Biochemist: The target is the recombination protein NinG from Bacteroides: MIRKLKSKKNDLKTKLDTVFSRYIRLRDVRPDGTFTCISCNKVLPYNQSDCGHYINRKHMSTRFSEKNCNAQCRSCNRYDEGNIQGYRRGLIAKYGESTVVLLESMKNQVNKISDYEYEAMIDHYRKEVKRLKKEKGIK

The starting minibinder has 84 residues: MKAKEKAKALKEIKSILQEMKRSGATEELVQQAKQRIEEAKEENKADPAFVVALMDIMFDLMEIVFLYQQKKKGKKGGKGKKKK

Backbone model:
Amino acid sequence: MIRKLKSKKNDLKTKLDTVFSRYIRLRDVRPDGTFTCISCNKVLPYNQSDCGHYINRKHMSTRFSEKNCNAQCRSCNRYDEGNIQGYRRGLIAKYGESTVVLLESMKNQVNKISDYEYEAMIDHYRKEVKRLKKEKGIK
Amino acid sequence: MKAKEKAKALKEIKSILQEMKRSGATEELVQQAKQRIEEAKEENKADPAFVVALMDIMFDLMEIVFLYQQKKKGKKGGKGKKKK
Repeated sequence: MIRKLKSKKNDLKTKLDTVFSRYIRLRDVRPDGTFTCISCNKVLPYNQSDCGHYINRKHMSTRFSEKNCNAQCRSCNRYDEGNIQGYRRGLIAKYGESTVVLLESMKNQVNKISDYEYEAMIDHYRKEVKRLKKEKGIK
Repeated sequence: MKAKEKAKALKEIKSILQEMKRSGATEELVQQAKQRIEEAKEENKADPAFVVALMDIMFDLMEIVFLYQQKKKGKKGGKGKKKK
């Protein structure tokens, strides 16, 4: 009743999902057009990258966290558990164990994102995607 | 004018976070930091990059609180202070 599936908030969430995922993949690609999978360490072309979530994307508290999201190969990302052990080791190497434990503790927290915050993130990440495409020579 | 107020807000928030690191993340300091971050976001809705930066700082705040709570758990094993 208060929120239907076709609400403005659902539209904003979908827009942010799209642009945030592009941002993560672009953030993690090297100038030579390859990335290192966070969970298995394979080096692969950019077009084989996904935005992988360490804490499942159903948890809104971490869904749009730049530390929770990293470039991941499709093989690792397709499975429900998604090479979670490898992902955890990769995150510890990148950010340290205290950050990873914090992410794990946050998953059941309520996180309400207001409309203006969604709009701010969408605008910010659209600009970042444009900047990174130019910087890294990617269409 | 707005750039000066943004710099002042960041300085205030960072000062609270540094105090939490030095002397502990008391409930008063945590509330002060959270409130100041929310005020800064509300005051600057038209600056997407700044709003996002403040949301990132909220993550840093939560990390400080989490680490402090872990230290506090280790100390709760002392002689039953404030038992009743």

How does it sit?

Structural biologist: Its third helix lies across a helical face of NinG. The binder's Pro48, Val51, Val52 and Met55 cover the patch around target Ala120 and Met121, while its Phe59, Met62, Glu63 and Phe66 cover the patch around target Leu102. Binder Lys41 in helix 2 and Lys45 in the following loop rest against NinG's Tyr116, and Lys41 forms a salt bridge with target Glu117. All structures and binding effects here are computed, with no experimental test.

Biochemist: What comes of aspartate in place of Ala49 and methionine in place of Phe66, both in helix 3?

Structural biologist: That design ranks better, and both replacements carry forward. Ala49 has no lasting partner, whereas Asp49 hydrogen-bonds to target His124 and pairs with Lys127, despite the nearby negative Asp123. Flexible Met66 still meets target Val101 and Leu102 but leaves Ser105. The new polar contacts plausibly help, though neither replacement is isolated.

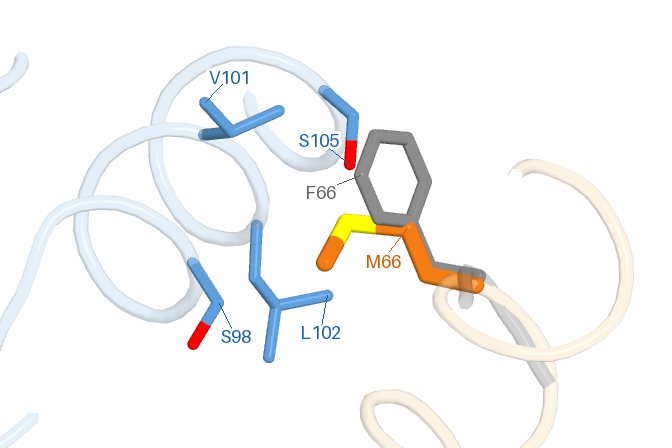
Methionine (orange) in place of binder Phe66 (gray), with target Val101, Leu102 and Ser105 in blue. Dashes in these pictures mark polar contacts in a single prediction; some don't hold up in repeat predictions, and the text doesn't count them.

Biochemist: And leucine in place of Lys41, serine in place of Glu63 and isoleucine in place of Gln70?

Structural biologist: Predicted binding is greatly reduced. Uncharged Leu41 loses the salt bridge to target Glu117 and only grazes Tyr116. Ser63 still meets target Leu102, but binder Phe59 loses its hold on Leu102 and Leu103. Position 70 stays peripheral. Both patches seem to suffer.

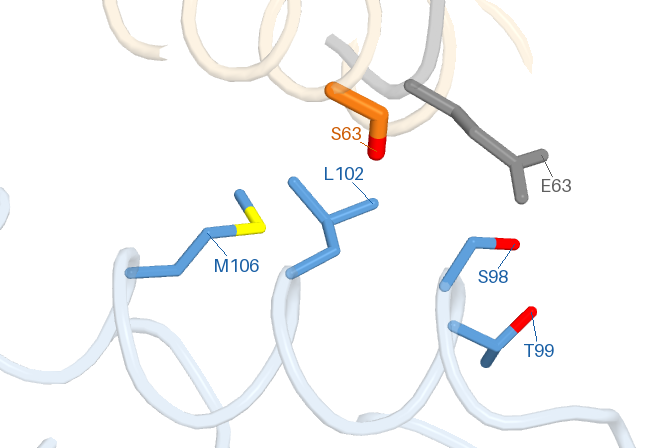
Serine in place of binder Glu63, near target Ser98, Thr99 and Leu102.

Biochemist: What about alanine in place of Lys45, valine in place of Pro48 and histidine in place of Met55?

Structural biologist: It ranks far worse, and the binder cannot be placed reliably. The original residues lean on target Tyr116, Ala120 and Met121, respectively. Shortening the lysine or making position 55 more polar could spoil that fit.

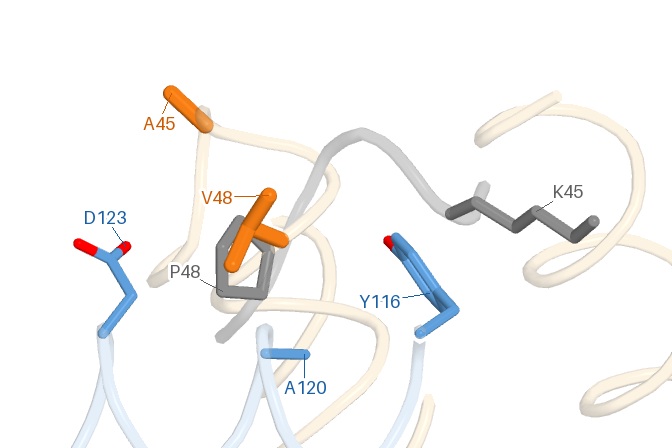
Valine in place of binder Pro48 and alanine in place of Lys45, near target Tyr116, Ala120 and Asp123.

Biochemist: Arginine in place of Lys41, lysine in place of Pro48 and glutamate in place of Asp49?

Structural biologist: These are predicted to diminish binding sharply, leaving no trustworthy arrangement. Positions 41 and 49 keep their charges, so perhaps their salt bridges depend on side-chain shape, or a long lysine fits poorly against target Ala120.

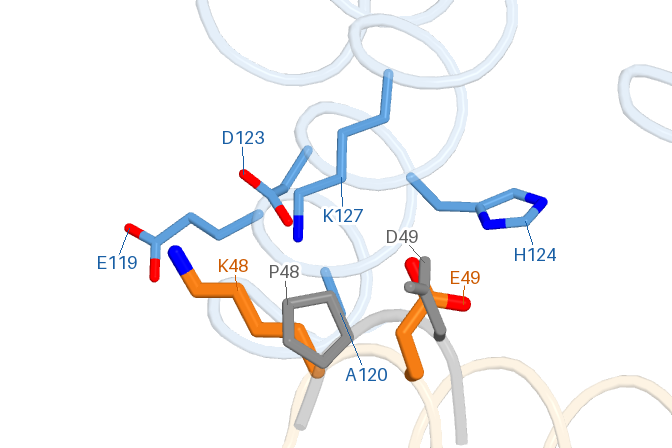
Lysine in place of binder Pro48 and glutamate in place of Asp49, near target Ala120, Asp123, His124 and Lys127.

Biochemist: How about glycine in place of Pro48 and lysine in place of Gln70?

Structural biologist: The pair ranks far worse, with the binder's position uncertain. Glycine removes the ring lying against target Ala120 and Asp123, and lysine adds charge where glutamine brushes target Val101. This design cannot tell us which matters.

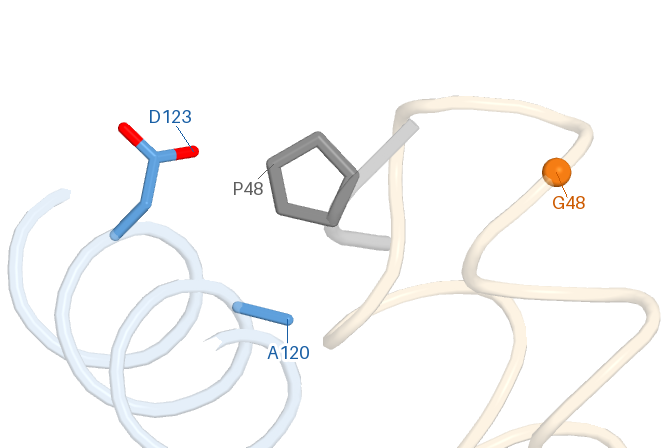
Glycine in place of binder Pro48, overlaid on the earlier pose near target Ala120 and Asp123.

Biochemist: Proline in place of Lys45, with aspartate in place of Glu63?

Structural biologist: Predicted binding is much reduced, and no dependable complex emerges. Proline might distort the loop beside target Tyr116, while aspartate keeps glutamate's charge but has less reach toward target Leu102.

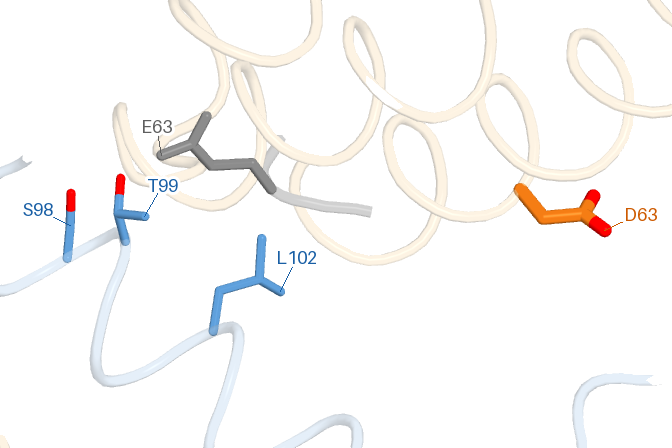
Aspartate in place of binder Glu63, overlaid on the earlier pose near target Ser98, Thr99 and Leu102.

Biochemist: And aspartate in place of Pro48, isoleucine in place of Met62 and histidine in place of Glu63?

Structural biologist: This too ranks far worse, without a credible placement. Asp48 might be repelled by target Asp123, and the other two could alter the fit around target Leu102, but that is conjecture.

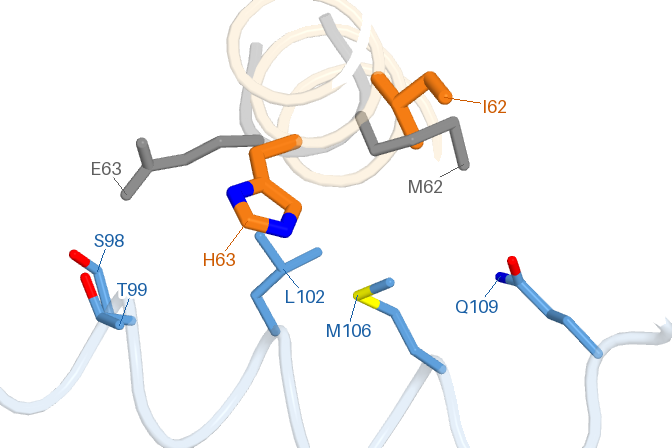
Histidine in place of binder Glu63 and isoleucine in place of Met62, overlaid on the earlier pose near target Thr99, Leu102 and Met106.

Biochemist: What about alanine in place of Lys2, glutamine in place of Ala9 and glycine in place of Pro48?

Structural biologist: Predicted binding is improved, making this the best design so far. Positions 2 and 9, in helix 1, stay off the target. Gly48 only skims NinG, and binder Val52 leaves target Ala120. Farther along, however, Phe59 gains target Thr99, Glu63 hydrogen-bonds to that threonine's backbone, and Met62 settles against target Leu102. The helix may seat differently, but glycine also appears in the much poorer Lys70 design, so the accompanying replacements seem to matter.

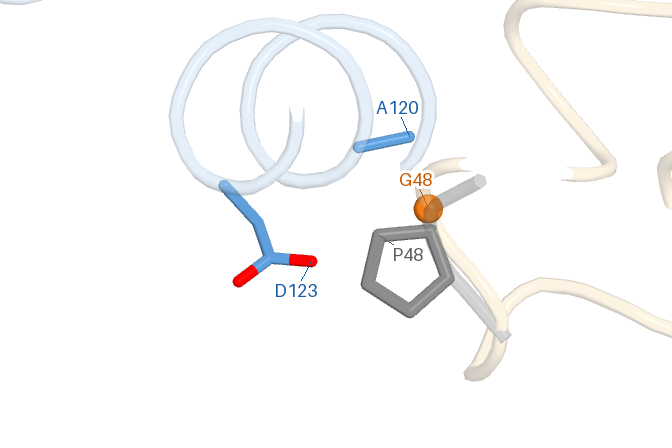
Glycine in place of binder Pro48, near target Ala120 and Asp123.

Biochemist: Building on that, glutamate in place of Ala3 and methionine in place of Leu61?

Structural biologist: Predicted binding is essentially unchanged, and neither is kept. Position 3 in helix 1 and position 61 in helix 3 make no persistent target contact before or after, which probably explains it.

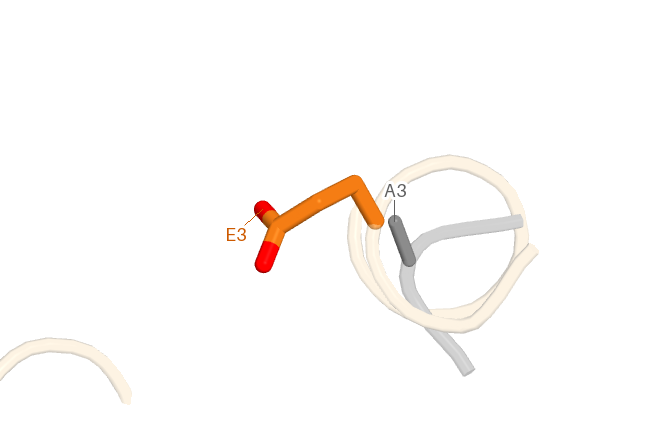
Glutamate in place of binder Ala3, with no target residue close enough to show.

Biochemist: Arginine in place of Met55 and glycine in place of Lys79?

Structural biologist: That ranks worse. Arg55 stays against target Met121 and forms a salt bridge with Glu117, but binder Lys41 loses both Glu117 and Tyr116. The binder's Ala2 and Glu5 meet that tyrosine instead, bringing Glu5 near the like-charged Glu117. Loop position 79 remains uninvolved. The new bridge apparently comes at the old one's expense.

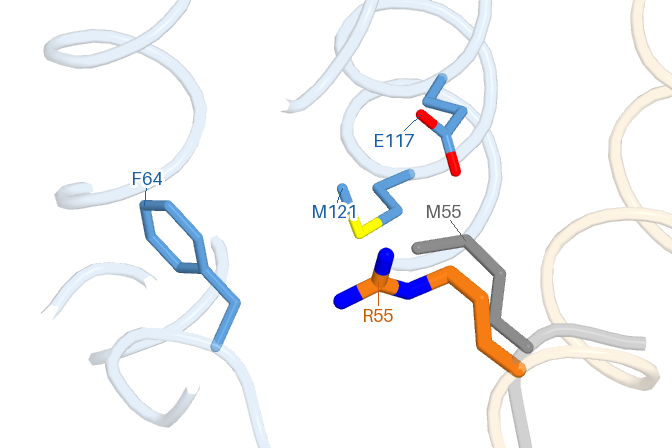
Arginine in place of binder Met55, near target Phe64, Glu117 and Met121.

Biochemist: What if arginine in place of Met55 comes with alanine in place of Glu28?

Structural biologist: Predicted binding is again reduced. Position 28 in helix 2 lies outside the interface. Arg55 meets target Met121 without the salt bridge, and Lys41 again loses its partners, although binder Asp60 pairs with target Lys67. Together, these designs suggest that uncharged methionine suits this spot better.

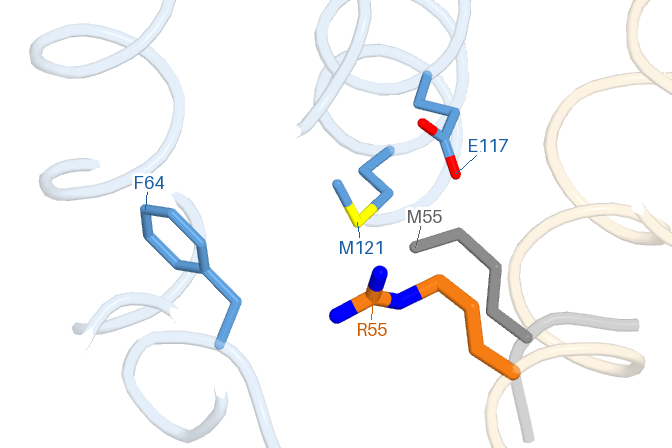
Arginine in place of binder Met55, beside target Phe64, Glu117 and Met121.

Biochemist: Tyrosine in place of Glu5 and alanine in place of Asp49?

Structural biologist: The design ranks far worse. Ala49 gives up the hydrogen bond to target His124 and the salt bridge to Lys127. The binder shifts, and Tyr5 in helix 1 lies against target Tyr116 and hydrogen-bonds to Glu117, while Lys41 loses both. Other gains, including a hydrogen bond from binder Asp47 to Tyr116, apparently fail to compensate.

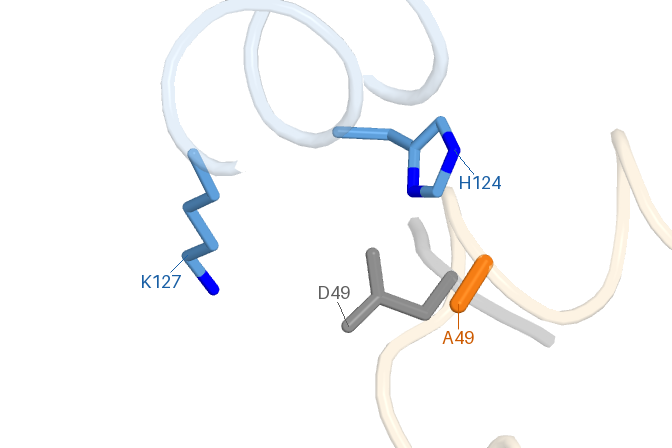
Alanine in place of binder Asp49, near target His124 and Lys127.

Biochemist: And tyrosine in place of Glu5 with alanine in place of Ser15?

Structural biologist: That is predicted to diminish binding, though less severely. Position 15 has no target partner either way, and Tyr5 again takes target Tyr116 and Glu117 from Lys41. This suggests that the exchange is unfavorable, and that losing Asp49 adds to the previous design's cost.

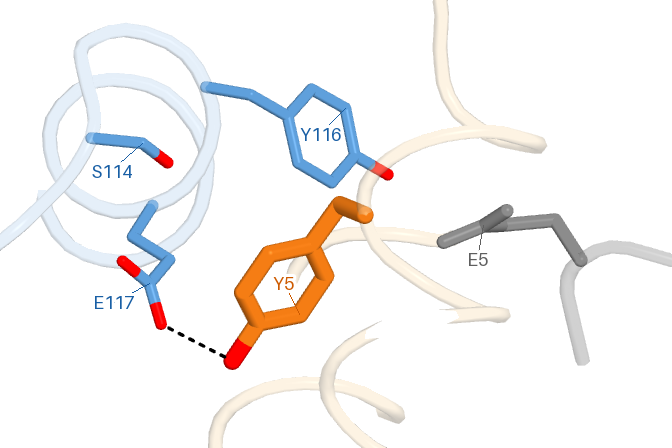
Tyrosine in place of binder Glu5, with the old binder overlaid on the new pose near target Ser114, Tyr116 and Glu117.

Biochemist: What of arginine in place of Lys45, leucine in place of Phe59 and asparagine in place of Glu63?

Structural biologist: Predicted binding is strongly reduced. Arg45 keeps target Tyr116. But Phe59's ring nestles among target Lys67, Thr99, Leu102, Leu103 and Met106, whereas the smaller leucine hardly reaches the surface. Asn63 loses glutamate's hydrogen bonds to target Ser98 and Thr99, and binder Met62 and Met66 also lose contacts. This patch seems to need bulk and reach.

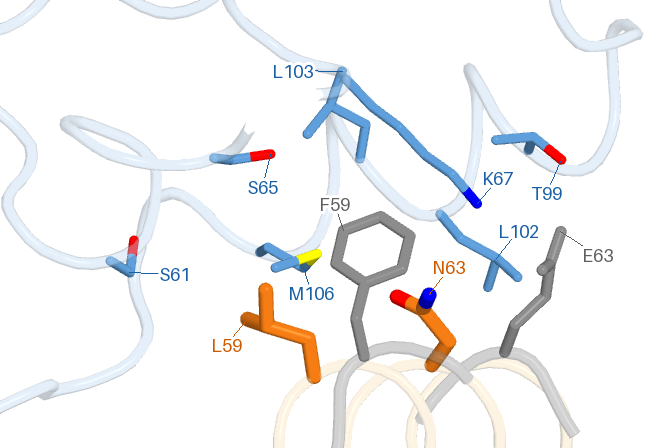
Leucine in place of binder Phe59 and asparagine in place of Glu63, near target Lys67, Thr99, Leu102, Leu103 and Met106.

Biochemist: Serine in place of Asp49, tyrosine in place of Glu63 and phenylalanine in place of Met66?

Structural biologist: It ranks far worse. Neutral Ser49 loses the bridge to target Lys127 and scarcely reaches His124. Tyr63 lies on target Leu102 and Met106 but forfeits the hydrogen bonds to Ser98 and Thr99. Phe66 loses methionine's fit against target Ser98, Val101 and Leu102. Any of these could contribute.

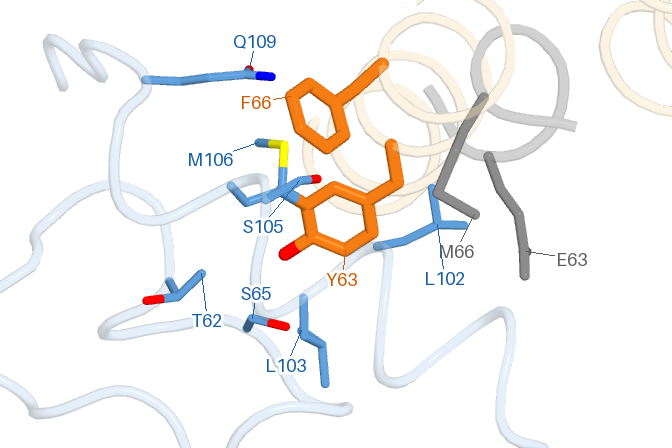
Tyrosine in place of binder Glu63 and phenylalanine in place of Met66, near target Leu102, Ser105 and Met106.

Biochemist: And isoleucine in place of Lys41, proline in place of Gly48 and alanine in place of Asp49?

Structural biologist: They are predicted to diminish binding greatly, and the placement becomes unreliable. Removing the charged partners of both target Glu117 and Lys127 is a likely cause, though proline's effect cannot be separated out.

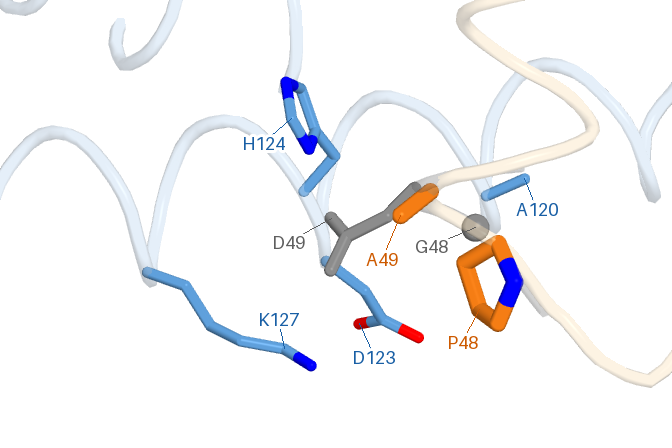
Proline in place of binder Gly48 and alanine in place of Asp49, near target Ala120, Asp123, His124 and Lys127.

Biochemist: Where does that leave the binder?

Structural biologist: The best overall carries Ala2, Gln9, Gly48, Asp49 and Met66. It ranks far better than the start and has a confidently predicted interface. Its sequence is: MAAKEKAKQLKEIKSILQEMKRSGATEELVQQAKQRIEEAKEENKADGDFVVALMDIMFDLMEIVMLYQQKKKGKKGGKGKKKK

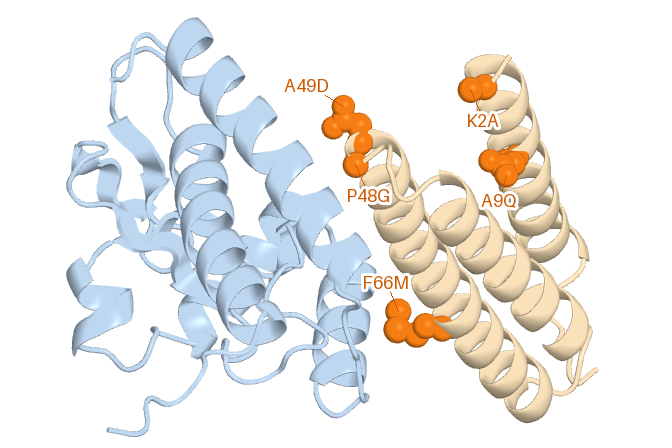
The final complex, with NinG pale blue, the binder pale orange and side chains that differ from the start as orange spheres.

Biochemist: So what does NinG want from a binder?

Structural biologist: The predictions favor a helix with a hydrophobic face and well-placed polar partners. Around target Leu102, they favor a large aromatic ring at binder position 59, flexible methionines at 62 and 66, and glutamate at 63 to reach target Ser98 and Thr99. Over target Ala120 and Met121, they favor the binder's nonpolar Val51, Val52 and Met55. Flanking those, binder Asp49 serves target His124 and Lys127, while Lys41 pairs with target Glu117 and joins Lys45 against Tyr116. Glycine at binder position 48 works in some combinations only.

They disfavor arginine at 55 or tyrosine at 5, whose new contacts accompany the loss of Lys41's. Designs that neutralize 41 or 49, shrink 59 or replace Glu63 also rank far worse, although each carries other replacements too.